Student: The target is human RNA-binding protein 26 (RBM26), with this sequence: TKLELRKVPPELNNISKLNEHFSRFGTLVNLQVAYNGDPEGALIQFATYEEAKKAISSTEAVLNNRFIKVYWHRE

The starting antibody Fv is: VH: QVQLQESGAGLVKPSETLSLTCGVAGGSFSGYYWSWIRQPPGKGLEWIGEIYHKGSTNYNPSLKSRVTISVDTSKSQFSLKLSSVTAADTAVYYCAREGYSYFPDWGYFDYWGQGTLVTVSS VL: DIQMTQSPSILSASVGDRVTITCRASQSISSWLAWYQQKPGKAPTLVIYDASSLESGVPSRFSGTESGTEFTLTISSLQPDDFATYYCQQYDSYPLTFGQGTKLEIK

Predicted starting complex, target first:
Amino acid sequence: TKLELRKVPPELNNISKLNEHFSRFGTLVNLQVAYNGDPEGALIQFATYEEAKKAISSTEAVLNNRFIKVYWHRE
Amino acid sequence: QVQLQESGAGLVKPSETLSLTCGVAGGSFSGYYWSWIRQPPGKGLEWIGEIYHKGSTNYNPSLKSRVTISVDTSKSQFSLKLSSVTAADTAVYYCAREGYSYFPDWGYFDYWGQGTLVTVSS
Amino acid sequence: DIQMTQSPSILSASVGDRVTITCRASQSISSWLAWYQQKPGKAPTLVIYDASSLESGVPSRFSGTESGTEFTLTISSLQPDDFATYYCQQYDSYPLTFGQGTKLEIK
Repeated sequence: TKLELRKVPPELNNISKLNEHFSRFGTLVNLQVAYNGDPEGALIQFATYEEAKKAISSTEAVLNNRFIKVYWHRE
Repeated sequence: QVQLQESGAGLVKPSETLSLTCGVAGGSFSGYYWSWIRQPPGKGLEWIGEIYHKGSTNYNPSLKSRVTISVDTSKSQFSLKLSSVTAADTAVYYCAREGYSYFPDWGYFDYWGQGTLVTVSS
Repeated sequence: DIQMTQSPSILSASVGDRVTITCRASQSISSWLAWYQQKPGKAPTLVIYDASSLESGVPSRFSGTESGTEFTLTISSLQPDDFATYYCQQYDSYPLTFGQGTKLEIK
């Protein structure tokens, strides 16, 4: 249910911007910016697997920046 | 194979708007990012900006206040408007294909138009 | 902005020579680097993408390598058709940026 973002420009790596983009795929239950000490990293957690799958499978560029990388989070 | 062709006026007066259109033939328009790139005579290349077929844009910050890129998917065309031009905007303008939405690491330009010289002169 | 610095600015060489052109990025760009060839009066054409992958139809004498933030384009045995200006371009982040170019001249 967790997605990890990389290469998020720091000016876009904030709760408001990330919520604006990702909330259209489902309910966000956790959102961490600067994840794991990376100022360009973020963690996005949806309430369900189906919502997370919809988000990672989307061809729409995250925050209008196709170079932002989206991965399944590994524990 | 994909073919791109620039069209528009080759002479623009200072302070006016430079306007170009790129027609795309021989391939799919959907799913791709399309760019404008310019080259002043005898100098290097500058990326102006890009547009996705659904209309979202990214512009070079150095030009962002003066640039508008638009798309007409039904005609497989995209366009460039550069406002308030000066002599420094004299260049060959290229349109190019870049990026496909299912391959997010693709940001290079695999097809280019032939280029069109736009001169800014009174 | 990521700055791409090419060297040399001008390279004189003879047919049959092995030549290298370098491009240095101002920060890490992984392998997101392309090389273009441009002949006078013509649009650039893609030679190498992803730092080392050869574009379809490009002769095998062209190759690309990377080490850290330094990228090289190598032509193993220069042919008359290879005299042109070469540009590198990064696509790791916006804005997309090019090197200033390397002119490869016959000598």

Tutor: All the structures and binding outcomes we discuss are computed predictions, not measurements.

Student: Numbering sequentially along each chain, what happens with heavy K54S and D105S?

Tutor: The starting design has no reliable placement on the target, so neither old residue has contacts to describe. The variant comes out behind in the prediction. It cannot be placed either, which leaves the result unexplained.

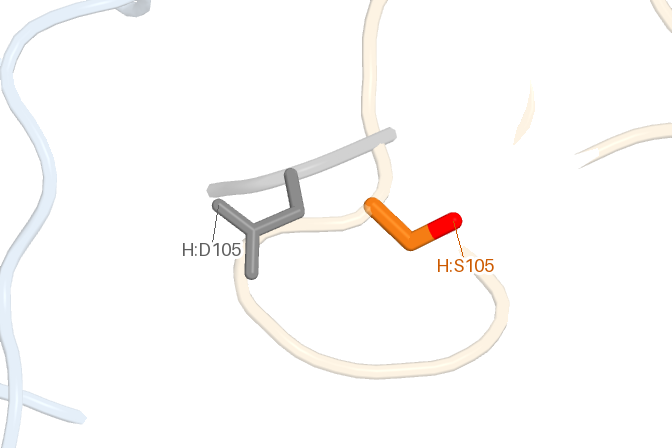
Heavy D105S, with no target residue near enough to draw; close-ups show old side chains in gray, new ones in orange and target residues in blue. Throughout, dashed lines are the polar contacts of just the one model drawn; the discussion ignores those that don't recur across predictions.

Student: What about heavy Y33D, in CDR-H1?

Tutor: The tyrosine's partners are likewise unknown in the starting design. This change is predicted to be harmful, so the start remains the running best. An aromatic ring gives way to a short acid, but without a trustworthy pose the contacts offer no reason.

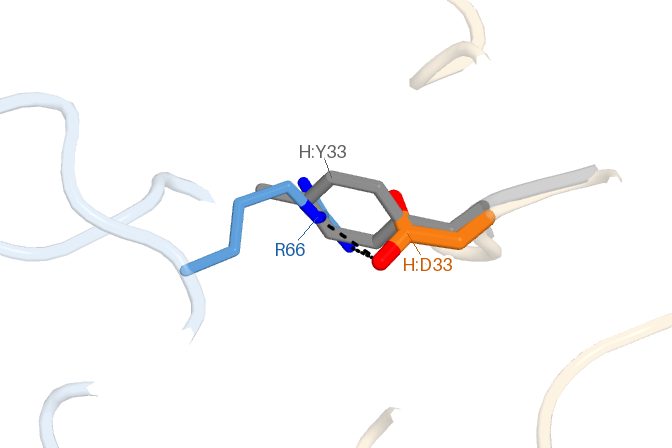
Heavy Y33D, shown with target R66.

Student: And heavy K54S with E98G?

Tutor: These lie in CDR-H2 and CDR-H3, again with no assignable contacts beforehand. The pair comes out ahead in the prediction and becomes the running best. A defined pose appears, in which the backbone of heavy G98 hydrogen-bonds to target R66, while heavy S54 makes no lasting contact. Removing the glutamate side chain may make room for the arginine or let the loop bend around it, though neither change is tested alone.

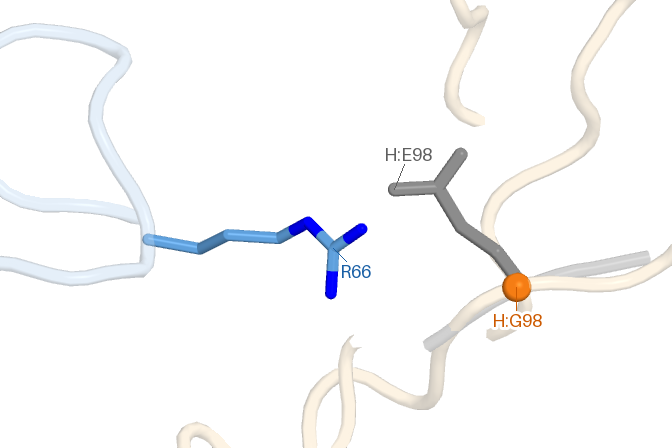
Heavy E98G, shown with target R66.

Student: From there, how do heavy Y100F, F103Y and P104T fare?

Tutor: Of these CDR-H3 residues, only P104 reaches the target, grazing its R66, F67 and K69. The variant falls behind in the prediction. Heavy T104 rests against target R66 and hydrogen-bonds to target K69, while the aromatics still have no steady partner. Those added contacts don't explain the loss; perhaps the altered loop holds its shape less well.

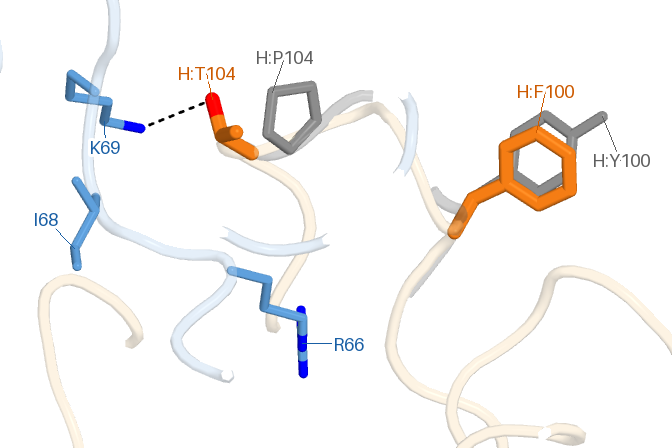
Heavy P104T and Y100F, with target R66, I68 and K69.

Student: What of heavy G98L and D105S, plus light S30D?

Tutor: Heavy G98 has its backbone bond to target R66, and heavy D105 forms a salt bridge with target K69. Light S30, in CDR-L1, has no regular contact. The combination is predicted to be very harmful, and no dependable pose remains. Leucine may crowd the arginine, and serine cannot supply the lost charge.

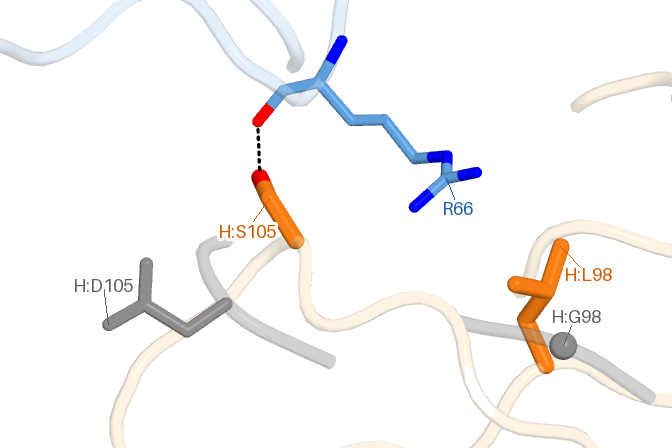
Heavy D105S and G98L, with target R66.

Student: Suppose heavy G98L and D105S come with light S31D instead?

Tutor: Light S31 also has no stable hold on the target, and the heavy residues start with the same bonds. This one comes out far behind in the prediction, again without a clear pose. Suspicion falls on the shared heavy changes.

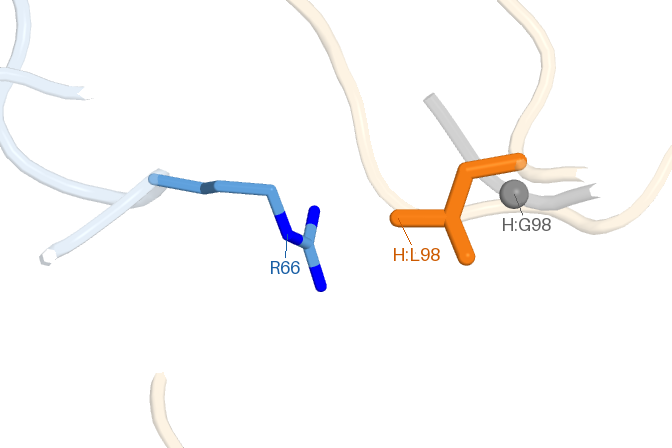
Heavy G98L, shown with target R66.

Student: And heavy S54R alongside G98L and D105S?

Tutor: Unlike the other two, heavy S54 has no consistent partner. The prediction puts this variant far behind as well. With its placement uncertain, we cannot tell what the new arginine does.

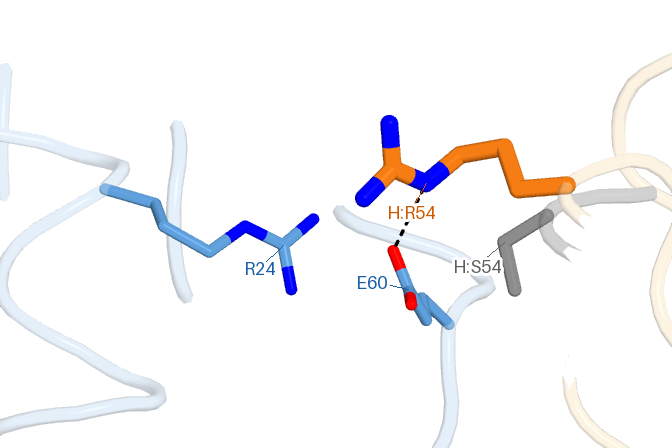
Heavy S54R, with target R24 and E60.

Student: What do heavy G98L and D105S do by themselves?

Tutor: The old residues bond to target R66 and K69, respectively. Replacing them is predicted to be very harmful, and the pose is lost. This pair is therefore enough for a large setback without any third change. Bulk at heavy 98, lost charge at heavy 105, or both could be responsible.

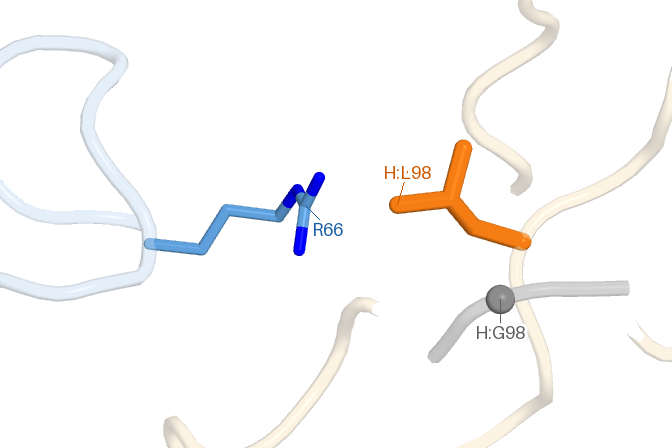
Heavy G98L in close-up, with target R66.

Student: How about heavy G99P and F103Y with light S93R?

Tutor: Heavy G99 skims target R66, heavy F103 has no steady contact, and light S93, in CDR-L3, brushes target F67. The variant comes out slightly ahead in the prediction, so all three changes enter the running best. Heavy P99 now lies against target R66, whose backbone bond from the binder moves from heavy G98 to P104. Light R93 forms a salt bridge with target E40, and heavy Y103 stays unengaged. The new charge pair and a stiffer loop could each contribute to the small gain.

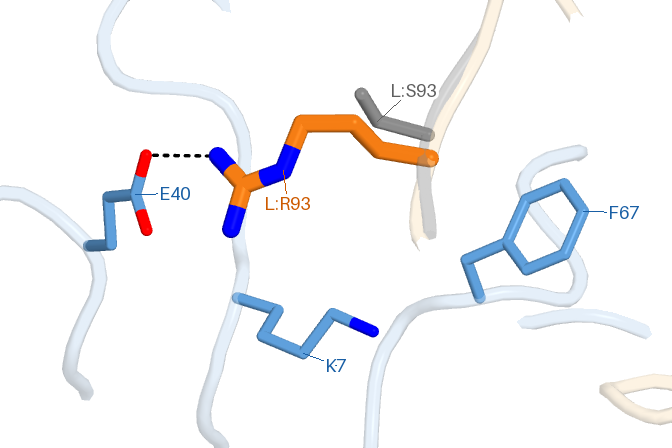
Light S93R, with target K7, E40 and F67.

Student: What follows from heavy P104T and W106T?

Tutor: Heavy P104 leans on target R66 as well as bonding to it, while heavy W106 only just reaches it. The changes are predicted to be harmless but no real help, and are not kept. Heavy T106 takes over the backbone bond, and heavy T104 merely grazes target K69. Elsewhere, heavy Y100 meets target R66, heavy Y102 bonds to the backbone of target I56, and heavy D105 pairs with target K7. The loop seems to trade one arrangement for a comparable one.

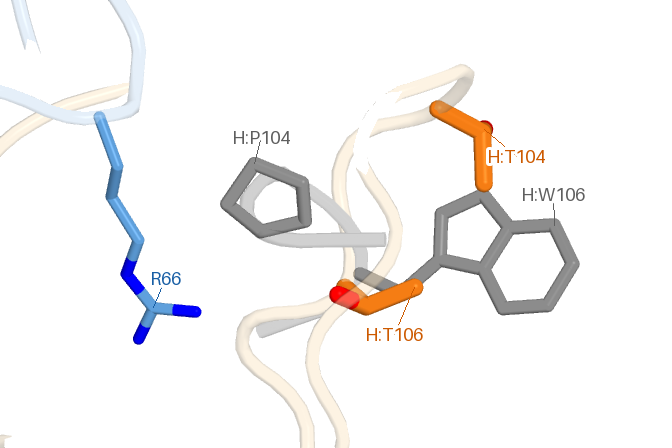
Heavy P104T and W106T, with target R66.

Student: And heavy Y33E alone?

Tutor: In the running best, that tyrosine sits against target R66. The variant lands far behind in the prediction and has no reliable pose. An acid might seem a natural partner for arginine, but an aromatic ring offers a broad face for its flat, charged end. Since aspartate also fared worse here, the ring's packing probably matters more than a negative charge.

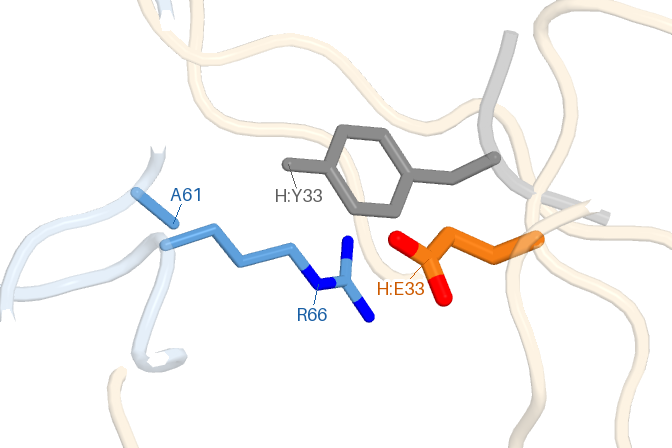
Heavy Y33E, with target A61 and R66.

Student: What if heavy Y100F joins P104T and W106T?

Tutor: Heavy Y100 has no persistent contact in the running best; heavy P104 holds target R66, and heavy W106 brushes it. The prediction comes out about level, leaving the running best unchanged. Heavy T106 again bonds to target R66, and heavy F100 lightly touches target T59 and R66. Heavy Y102 bonds to the backbones of target I56 and S57. Since the threonine pair was level too, the hydroxyl at heavy 100 appears to matter little in this setting.

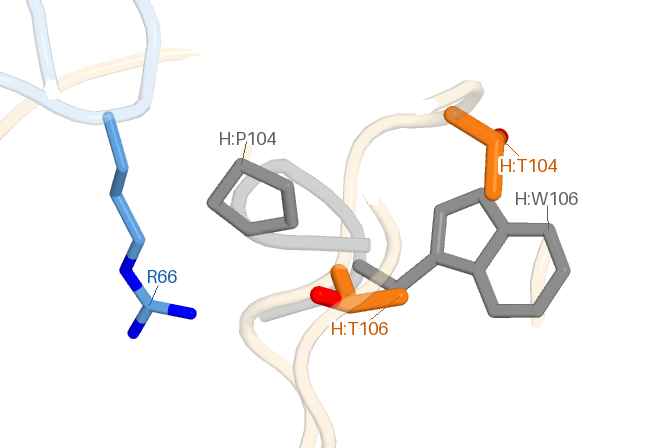
Heavy P104T and W106T in this variant, with target R66.

Student: How does heavy Y102S do with W106T?

Tutor: Heavy Y102 rests on target T59, and heavy W106 has its faint contact with target R66. Together the changes are predicted to be helpful, and both pass into the running best. The backbone of heavy S102 hydrogen-bonds to target K69, while heavy T106 only grazes target R66. Heavy P104 loses its bond to that arginine, but heavy Y100 settles against it, and heavy D105 gains a salt bridge with target K7. Shedding bulky rings may let the loop fit better, though the credit cannot be divided.

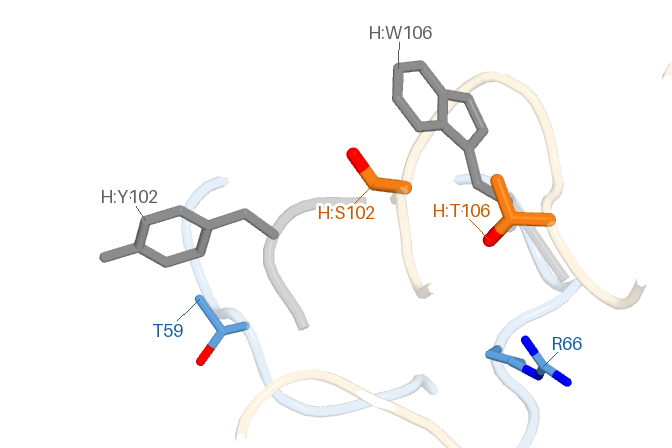
Heavy W106T and Y102S, with target T59 and R66.

Student: What about heavy G31N, G98S and Y100F?

Tutor: Neither glycine has a steady contact at this point, and heavy Y100 lies on target R66. The variant comes out behind in the prediction. Heavy N31 and Y52 hydrogen-bond to target T59, heavy F100 spreads over target T59, E60, A61 and R66, and heavy S98 brushes that arginine. However, heavy S102 loses target K69, and light R93 loses target E40. The shift toward target T59 may cost more than it returns.

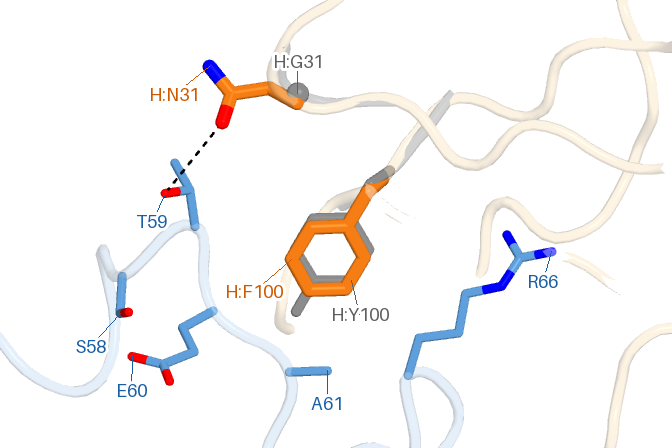
Heavy Y100F and G31N, with target S58, T59, E60, A61 and R66.

Student: And heavy T57E with light Y94T?

Tutor: Heavy T57, in CDR-H2, bonds through its backbone to target N64. Light Y94, in CDR-L3, nestles against target N65 and F67. The pair is predicted to be very harmful and is not kept. No credible pose survives. Threonine probably cannot cover the surface that tyrosine did, but the added glutamate could also be at fault.

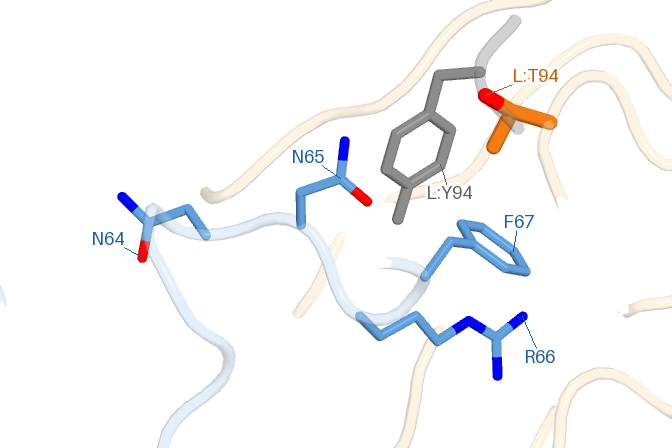
Light Y94T, with target N64, N65, R66 and F67.

Student: Which design is best overall?

Tutor: The one carrying heavy K54S, E98G, G99P, Y102S, F103Y and W106T, with light S93R. It comes out far ahead of the start in the prediction, although confidence in its interface is only moderate. Its sequence is: VH: QVQLQESGAGLVKPSETLSLTCGVAGGSFSGYYWSWIRQPPGKGLEWIGEIYHSGSTNYNPSLKSRVTISVDTSKSQFSLKLSSVTAADTAVYYCARGPYSSYPDTGYFDYWGQGTLVTVSS VL: DIQMTQSPSILSASVGDRVTITCRASQSISSWLAWYQQKPGKAPTLVIYDASSLESGVPSRFSGTESGTEFTLTISSLQPDDFATYYCQQYDRYPLTFGQGTKLEIK

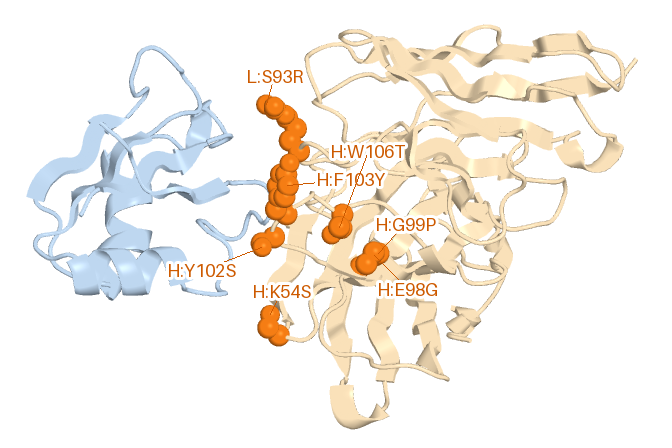
The final complex, with the target in pale blue, the binder in pale orange and side chains that differ from the start as orange spheres.

Student: So what does this target want from a binder?

Tutor: The predictions favor surrounding target R66 with aromatic rings, at heavy Y33 and Y100, and an acid, at heavy E50. They also favor complementary charges nearby: heavy D105 for target K7 and K69, light D92 for target K7, and light R93 for target E40. Target F67 takes aromatic and hydrophobic packing from light Y94 and L96. Hydrogen bonds link heavy T57 and N58 to target N64, and the backbone of heavy S102 to target K69.

In CDR-H3, the favored design has glycine at 98 and small polar residues at 102 and 106, although each arrived with other changes. The predictions argue against an acid at heavy 33, leucine at heavy 98 combined with loss of the acid at heavy 105, and heavy T57E combined with light Y94T. They also disfavor gaining contacts around target T59 at the expense of those with target K69 and E40.